Nanobody substitutions against a response regulator receiver domain

The surface that this nanobody covers is built mainly from helices and the loops beside them. At its center is a helical face where small alanines lie among charged side chains, with leucines and further polar residues around the edges. The target is a response regulator receiver domain-containing protein from Hyphomicrobiales, and the sequence may represent only one domain of it.

Target sequence: MKSPILIVEDDTAVRDSLRMVLEIYGYAVEVFASGEALLTYKNLGGSRCVILDVNLPGASGLETLARMHAEKIAIPAIVVSGRANRDARAQAEKLKALAFFDKPIDIDALLTTLHALGT

Starting nanobody: QVKLEESGGGSVQAGGSLRLSCAASGHTYSFYAMGWFRQVPGKEREGVARITIGYDVTWYADSVRDRFTISQDNAKNTVYLQMNSLKLEDTAIYYCTLADNFLSFYDPSSLVWGQGTQVTVSS

Computed backbone of the complex, before any changes:
């Protein structure tokens, strides 16, 4: 089984659509509705990449990413924001996110980014 | 054993500014968050702003975004809430809070709470 792409998104329709696209392109995918649920995932540190929506119930996606750093979990992170938010992009950069996308997500750009993780 | 010392409240006319301060002591946490909740009498406490210490990740309630700024002074173990463009609806008791795990912000019984600071905005 390939190491999964993890998706953290509270909107069920968005979450399911993104899973479907990635699975069609051959990625294993696990999905989560909150940062808290992600942080309890036993294979988190062995996963290929996490896609984190900034706007989540409870802890924000950026707070979740900061927690991953504090726990020494070093998988690549892609941050997604549905709101024009200069601070979110700057914070994602400080946390060394692989990429930052505004919603609606440019799927071709996302796939290009995931493909660049390779191999 | 954690102690929060709050200051900076008071009265101001609508459109004005105030700065709240909160100094934390009595802890040895390496990763934690501090922030403010506020309470209008008769209503439930609501989160206003918070910052992760050490990573400078901030969060703001939608009602205060772009008007309030949270920041920290690591040398003094102090966080600040700069409140600009104050409105009548910002009138409340503001409570400094500390969470040793920022995930605890979603369970108020897990937070350390300050005594509260009155902020009053008048027309």
């Amino acid at each position: 089984m390939k190491s999964p792409i993890l998706i953290v998104e509270d909107d069920t329709a968005v979450r399911d659509s993104l899973r479907m696209v990635l699975e069609i392109y051959g990625y294993a995918v696990e999905v989560f509705a909150s940062g808290e649920a992600l942080l309890t995932y036993k294979n988190l540190g062995g996963s290929r990449c996490v896609i984190l929506d900034v706007n989540l119930p409870g802890a924000s996606g950026l707070e979740t990413l900061a927690r991953m750093h504090a726990e020494k979990i070093a998988i690549p992170a892609i941050v997604v924001s549905g709101r024009a938010n200069r601070d979110a992009r700057a914070q994602a950069e400080k946390l060394k996110a692989l990429a930052f996308f505004d919603k609606p997500i440019d799927i071709d750009a996302l796939l290009t980014t995931l493909h660049a993780l390779g191999t | 054993q954690v102690k929060l010392e709050e200051s900076g409240g008071g009265s101001v006319q609508a459109g004005g500014s105030l700065r709240l301060s909160c100094a934390a002591s009595g802890h040895t946490y390496s990763f934690y968050a501090m922030g403010w909740f506020r309470q209008v009498p008769g209503k439930e406490r609501e989160g206003v702003a918070r910052i992760t210490i050490g990573y400078d990740v901030t969060w703001y309630a939608d009602s205060v975004r772009d008007r309030f700024t949270i920041s920290q002074d690591n040398a003094k173990n102090t966080v600040y809430l700069q409140m600009n463009s104050l409105k009548l609806e910002d009138t409340a008791i503001y409570y400094c809070t500390l969470a040793d795990n920022f995930l605890s912000f979603y369970d108020p019984s897990s937070l350390v709470w300050g005594q509260g600071t009155q902020v009053t905005v008048s027309s």

Every structure and binding outcome described here is a computational estimate, and none has been measured. Residues are numbered sequentially along each chain, without an antibody numbering scheme.

In the starting model, the nanobody's CDR1 places Phe31 against target Ala66, Arg67 and Ala70. From CDR2, Arg50 pairs with target Glu63 and Asp56 with target Lys94, while Tyr55 and Val57 lie against the helices. CDR3 contributes Phe102, Leu103 and Tyr106. Each design below is made from, and compared with, the best design so far, called the parent.

1. Y106H, in CDR3, is predicted to improve binding. The nanobody's Tyr106 rests against target Gly58 and Ala59 and hydrogen-bonds to Glu63. Histidine keeps the contact with Gly58 but lies against target Glu36 and forms its hydrogen bond there instead. The smaller ring, still able to donate a hydrogen bond, may fit more easily between this loop and the acidic residues nearby. This design becomes the parent.

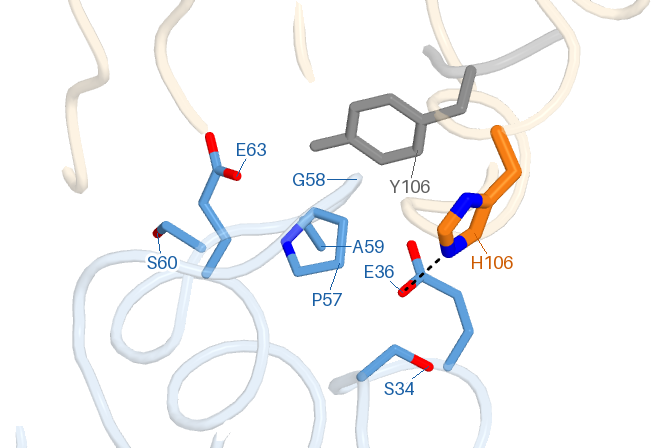
Y106H is shown near Glu36, Gly58, Ala59 and Glu63, with the old side chain in gray, the new one in orange and the target's residues in blue. Only one of the repeated predictions is pictured each time, with dashes for its possible hydrogen bonds; the text goes by what most predictions agree on, which may be fewer bonds.

2. Y55W, in CDR2, is predicted to weaken binding greatly. The nanobody's Tyr55 lies across target Ala66, His69 and Ala70 and hydrogen-bonds to the backbone of Ala70. With tryptophan, the complex cannot be modelled reliably, so there are no new contacts to interpret. The indole is larger and lacks the hydroxyl, and either difference could matter. The parent keeps Tyr55.

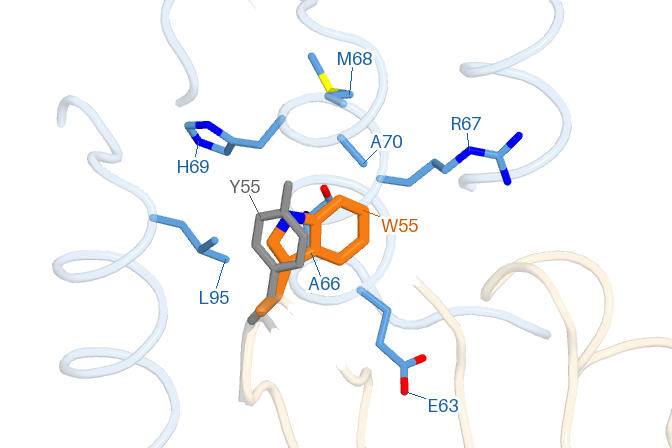
Y55W is laid onto the parent's pose beside target Ala66, His69, Ala70 and Leu95.

3. With F105L in CDR3, the nanobody is predicted to bind more tightly. Leucine touches target Ala59 just as phenylalanine does, which suggests that a large ring is unnecessary here. Elsewhere, the model loses the salt bridge from nanobody Asp56 to target Lys94, the backbone hydrogen bond from Thr58 to target Gln91, and the hydrogen bond from His106 to target Glu36. The contacts therefore do not explain the gain. Leu105 is carried forward.

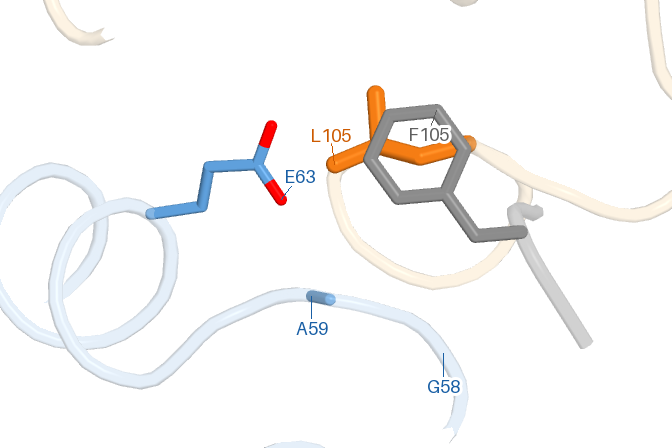
F105L is shown with target Gly58, Ala59 and Glu63.

4. Y55I is predicted to be very harmful. Isoleucine still meets target Ala66, but it gives up tyrosine's contacts with His69 and Ala70, along with the backbone hydrogen bond. Nanobody Val57 gains contact with Ala66 and Thr58 recovers its backbone bond to Gln91, while Phe102 leaves Ala59. A short, branched side chain seems unable to stand in for a long ring with a polar tip, even though both offer nonpolar surface. The parent is unchanged.

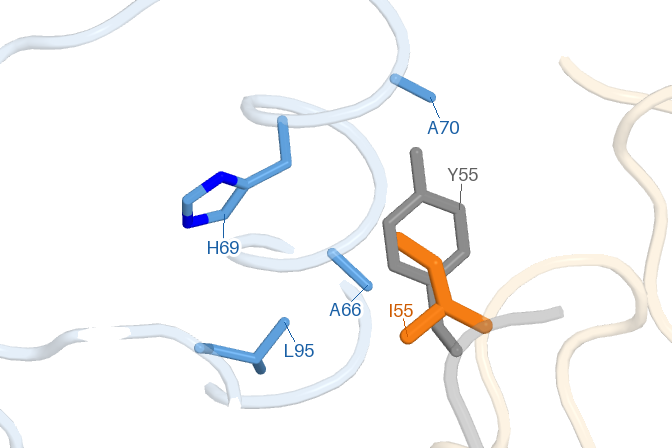
Y55I is shown against target Ala66, His69, Ala70 and Leu95.

5. V57L, in CDR2, is predicted to impair binding severely. In the parent, nanobody Val57 nestles against target Leu62 and Glu63, whereas the leucine design has no dependable bound arrangement. Leucine adds only one carbon, but it also moves the branch point outward. The site may suit the compact shape of valine and leave little room for more. Val57 stays.

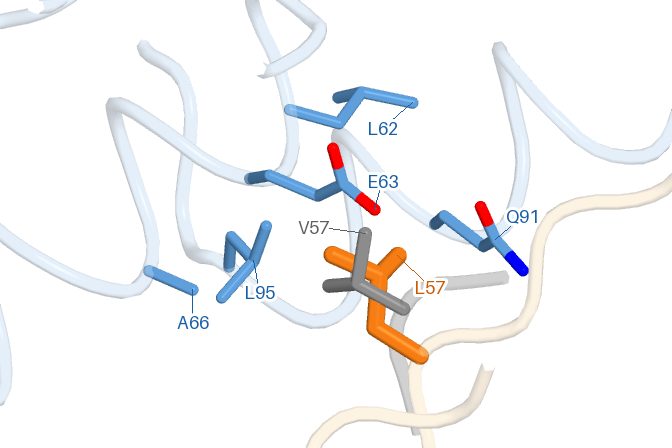
V57L is shown among target Leu62, Glu63, Ala66, Gln91 and Leu95.

6. R50H and V57E, made together in CDR2, are predicted to diminish binding sharply. The parent's Arg50 forms a salt bridge with target Glu63 and a hydrogen bond to the backbone of Gly58, while its Val57 touches Leu62 and Glu63. The new design's placement is too uncertain to read. Histidine is shorter than arginine and usually neutral, and glutamate would bring a negative charge close to Glu63. Either could be costly, and this design cannot separate them. Neither substitution is kept.

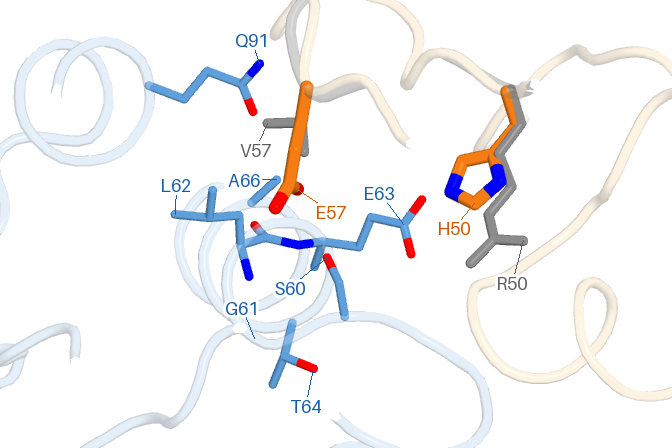
R50H and V57E are laid onto the parent's pose near target Leu62, Glu63 and Ala66.

7. T52V, also in CDR2, is predicted to strengthen binding. Threonine and valine both merely graze target Glu63 and Ala66, so the contacts offer no clear explanation. The two side chains have almost the same shape, with a methyl group in valine replacing the hydroxyl. One possibility is that a nonpolar group is easier to shield from water here than a hydroxyl with no partner on the target. The Val52 design becomes the parent.

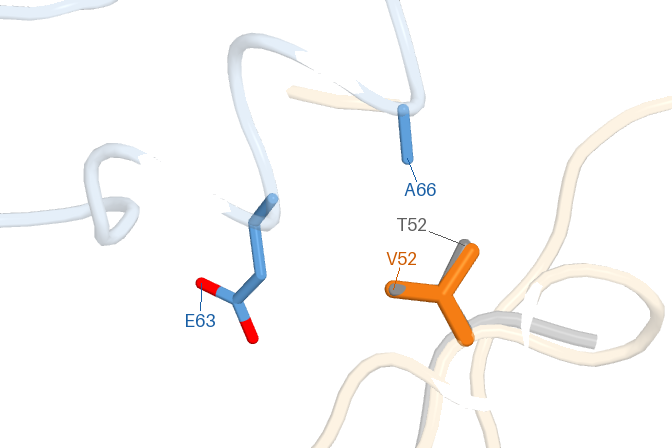
T52V is shown beside target Glu63 and Ala66.

8. The combination of F31Y in CDR1 and L105G in CDR3 is predicted to boost binding. In the parent, Phe31 covers target Ala66, Arg67 and Ala70, and Leu105 by now touches Glu63. Neither Tyr31 nor Gly105 keeps a steady contact with the target. Instead, nanobody Phe102 takes up contact with Ala66 and Ala70 and leaves Leu39 and Ala59, while Asn101 gains a hydrogen bond to target Arg67. Nanobody Val57 also loses contact with Leu95.

CDR3 thus occupies the patch that Phe31 vacates. The flexibility of glycine could permit this shift, the withdrawal of residue 31 could make room for it, or both could contribute. Neither substitution can be credited alone, and both are carried forward.

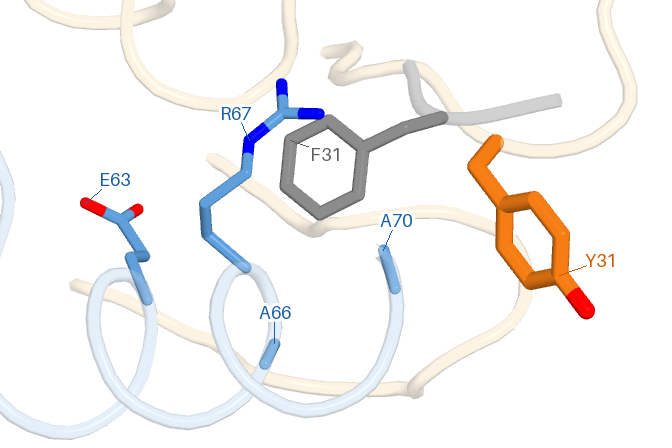
F31Y is shown with target Glu63, Ala66, Arg67 and Ala70.

9. Y55W, now made in this new parent, is predicted to bind far more weakly. This time the complex can be modelled: tryptophan covers target Ala66, His69 and Ala70, as tyrosine does, and also reaches Leu95. The hydrogen bond to the Ala70 backbone is missing, however. Broader contact apparently does not compensate for the loss of tyrosine's particular fit and polar anchor. Tyr55 is retained.

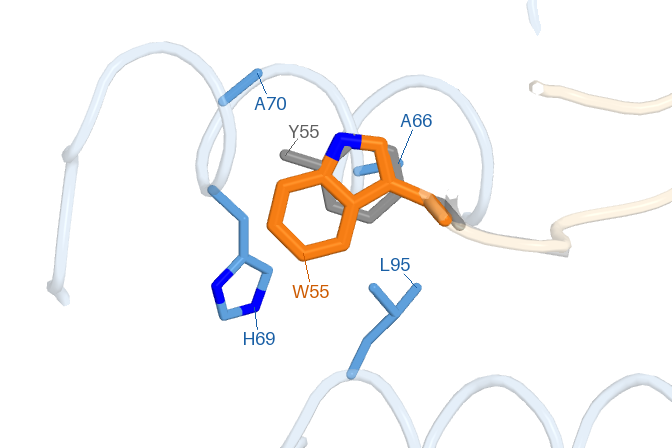
Y55W is shown against target Ala66, His69, Ala70 and Leu95.

10. Y55S is predicted to weaken binding substantially. Serine only brushes target Ala66, losing the contacts with His69 and Ala70 and the backbone hydrogen bond. Nanobody Tyr31 picks up contact with Ala70, while framework Arg65 no longer lies against target Arg83. Serine has a hydroxyl, but probably holds it much too close to its own backbone to replace that of tyrosine. The substitution is set aside.

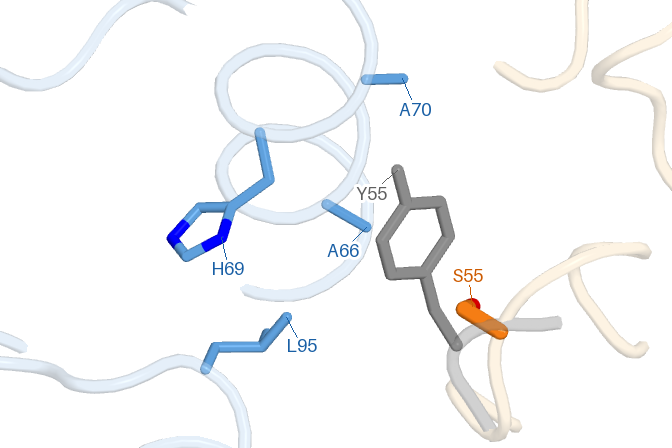
Y55S is shown with target Ala66, His69, Ala70 and Leu95.

11. A large loss of binding is predicted for F102E, in CDR3. The parent's Phe102 lies over target Ala66, Arg67 and Ala70, and the glutamate design yields no trustworthy model of the complex. Although a carboxylate could in principle pair with Arg67, the alanines offer it only methyl groups and backbone. This patch seems better served by a nonpolar ring, and Phe102 remains.

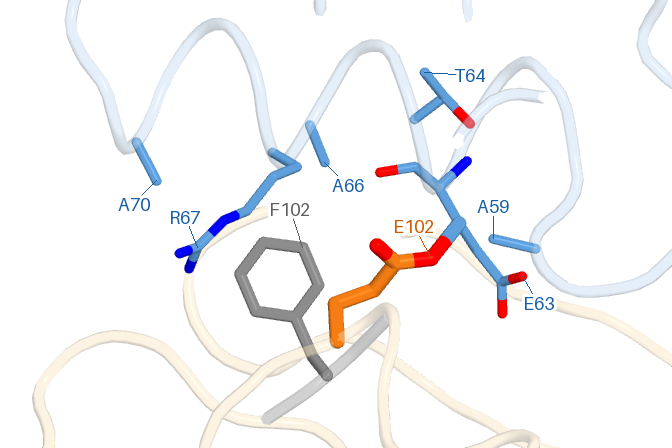
F102E is shown near target Glu63, Ala66, Arg67 and Ala70.

12. Y55R together with V57L is predicted to be strongly harmful. The pair replaces the nanobody side chains that cover target Ala66, His69 and Ala70 and that meet Leu62 and Glu63, and no bound position is established with confidence. V57L alone is already predicted to be very harmful in design 5, so this result says little about arginine at position 55 by itself. The parent keeps both of its residues.

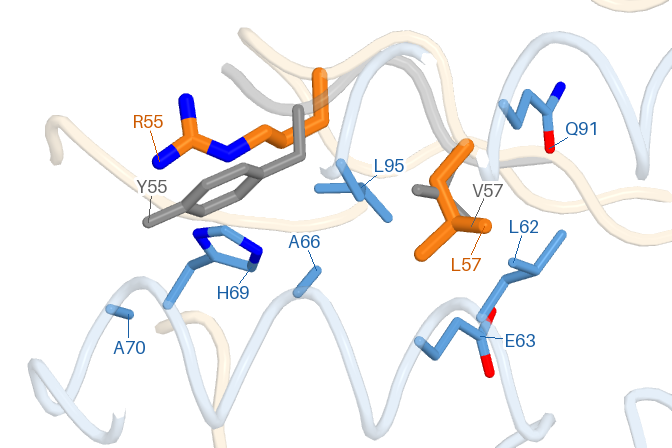
Y55R and V57L are laid onto the parent's pose near target Leu62, Glu63, Ala66, His69 and Ala70.

13. N101Y, in CDR3, is predicted to impair binding greatly. The nanobody's Asn101 hydrogen-bonds to target Arg67, whereas tyrosine makes only glancing contact with it. The amide oxygen of asparagine is a good acceptor for arginine and sits on a short side chain. Tyrosine presumably carries its own oxygen too far out to reproduce that geometry. Asn101 is kept.

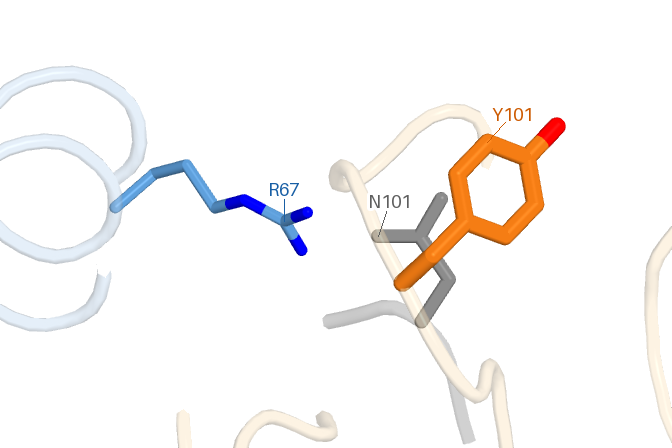
N101Y is shown beside target Arg67.

14. With F102Y, the nanobody is predicted to bind much more weakly. Tyrosine preserves the ring's contacts with target Ala66, Arg67 and Ala70 and adds hydrogen bonds to the backbone of Ala66 and Arg67. Elsewhere, nanobody Tyr31 gains contact with Ala70, and Arg65 stops resting on target Arg83. These contacts do not readily account for so large a loss. The hydroxyl may pay more to shed water than it recovers from a helix backbone that is already hydrogen-bonded. Like design 11, this hints that polarity is unwelcome at position 102, and the parent stands.

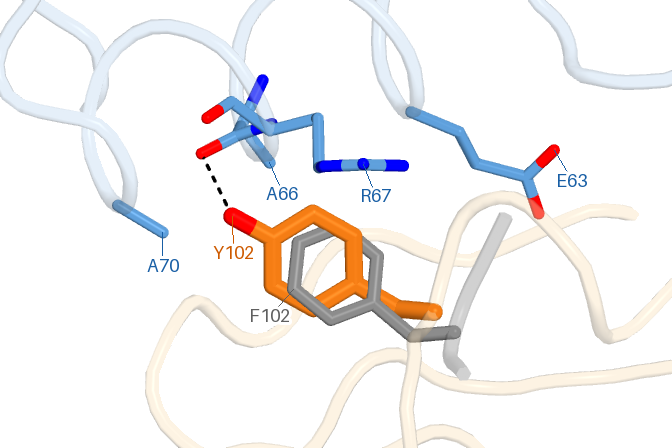
F102Y is shown against target Glu63, Ala66, Arg67 and Ala70.

15. V52L in CDR2 and L103I in CDR3 are together predicted to diminish binding severely. In the parent, Val52 now rests on target Glu63, and Leu103 fits against Leu39, Ala59 and Glu63. Where the new design would sit is unresolved. Both substitutions preserve nonpolar character, but one lengthens a side chain and the other moves a branch toward the backbone. Shape is a plausible cause, although the responsible position is unknown. Both are discarded.

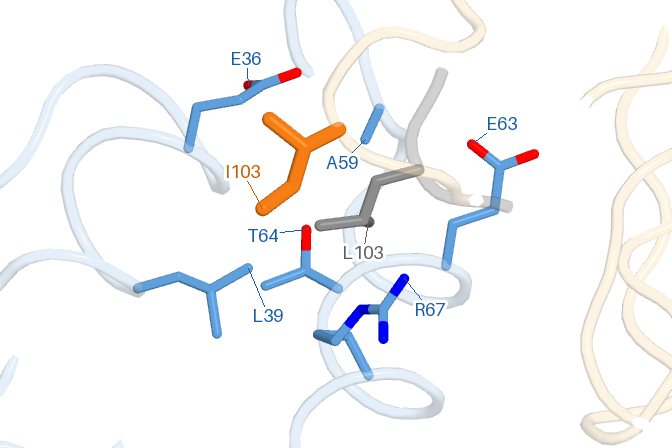
L103I is shown on the parent's pose near target Glu36, Leu39, Ala59 and Glu63.

16. R50W is predicted to be highly harmful. The nanobody's Arg50 lies against target Glu63 and forms a salt bridge with it, and the tryptophan design has no reliable binding geometry. A rigid, neutral indole cannot balance the glutamate's charge. This result and design 6 are both consistent with a need for a long, positive side chain here. Arg50 stays in the parent.

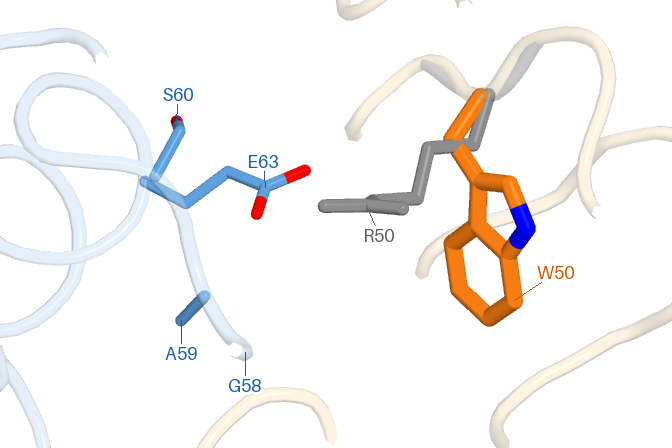
R50W is laid onto the parent's pose beside target Gly58, Ala59, Ser60 and Glu63.

17. Y55L is predicted to weaken binding drastically. The model gives no secure placement to compare with tyrosine's coverage of target Ala66, His69 and Ala70. Like isoleucine, leucine lacks both the flat ring and any group that could bond to the Ala70 backbone, so hydrophobicity alone again appears insufficient. It is not adopted.

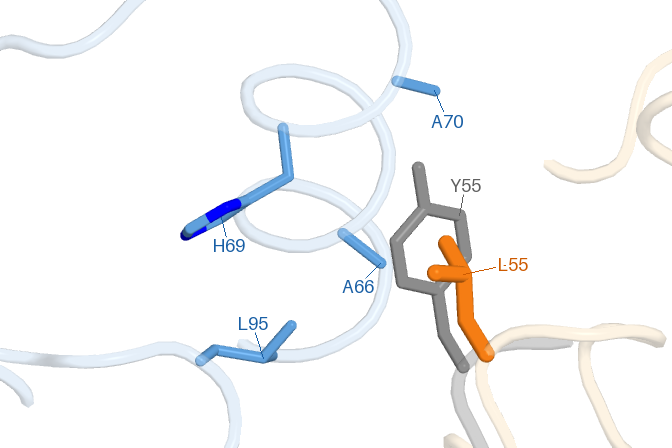
Y55L is shown near target Ala66, His69, Ala70 and Leu95.

18. Y55Q is predicted to bind far more weakly than the parent. Glutamine touches target Ala66 and hydrogen-bonds to its backbone, but loses tyrosine's interactions with His69 and Ala70. Nanobody Val57 regains contact with Leu95, while Arg65 loses its close contact with target Arg83. A hydrogen bond to a different part of the helix, without the ring, seems a poor replacement. The parent retains Tyr55.

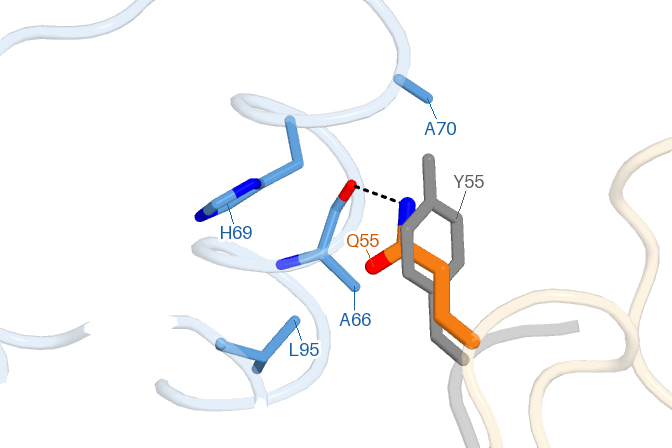
Y55Q is shown with target Ala66, His69, Ala70 and Leu95.

The best design overall is design 8, which differs from the start by F31Y, T52V, F105G and Y106H. It is predicted to bind much more tightly than the starting nanobody, and its interface is modelled with confidence.

Final nanobody: QVKLEESGGGSVQAGGSLRLSCAASGHTYSYYAMGWFRQVPGKEREGVARIVIGYDVTWYADSVRDRFTISQDNAKNTVYLQMNSLKLEDTAIYYCTLADNFLSGHDPSSLVWGQGTQVTVSS

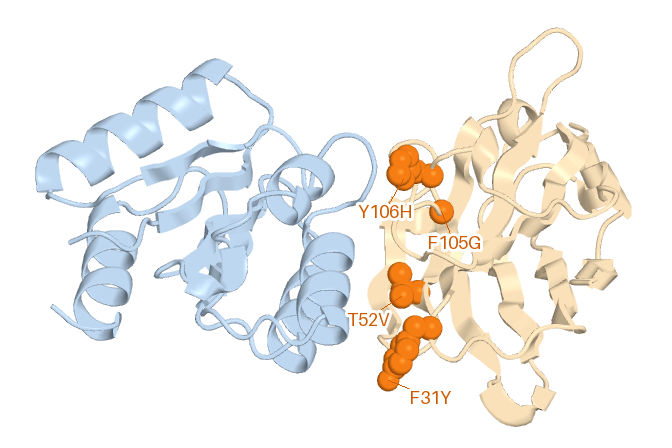
The whole final complex is shown with the target in pale blue, the nanobody in pale orange and the side chains that differ from the start as orange spheres.

The predictions favor a binder that covers the target's Ala66–Ala70 patch with two distinct aromatic side chains. Nanobody position 55 calls for tyrosine, whose ring spans the patch and His69 while it hydrogen-bonds to the Ala70 backbone. Position 102 calls for the nonpolar ring of phenylalanine, with a short hydrogen-bond acceptor, Asn101, beside it for target Arg67.

Around target Glu63, the predictions favor the positive charge of Arg50 and the compact nonpolar side chains of Val52 and Val57. Leu103 completes this region, although it is changed only as part of a pair. Histidine is preferred to tyrosine at position 106, position 105 needs no large ring, and position 31 need not touch the target steadily. At the rim of the final model, nanobody Asp56, Thr58 and Asp62 pair with target Lys94, Gln91 and Arg83, respectively. Nanobody Arg65 hydrogen-bonds to the Ala84 backbone despite lying near the like charge of Arg83. None of these rim positions is tested by substitution.

The changes to avoid, on these predictions, are replacing Tyr55, adding polarity at position 102, removing the charge at position 50, and enlarging position 57 or 101. Extra contacts or hydrogen bonds are not sufficient grounds for a substitution, since the models favor side chains whose length, shape and polarity match the patch beneath them.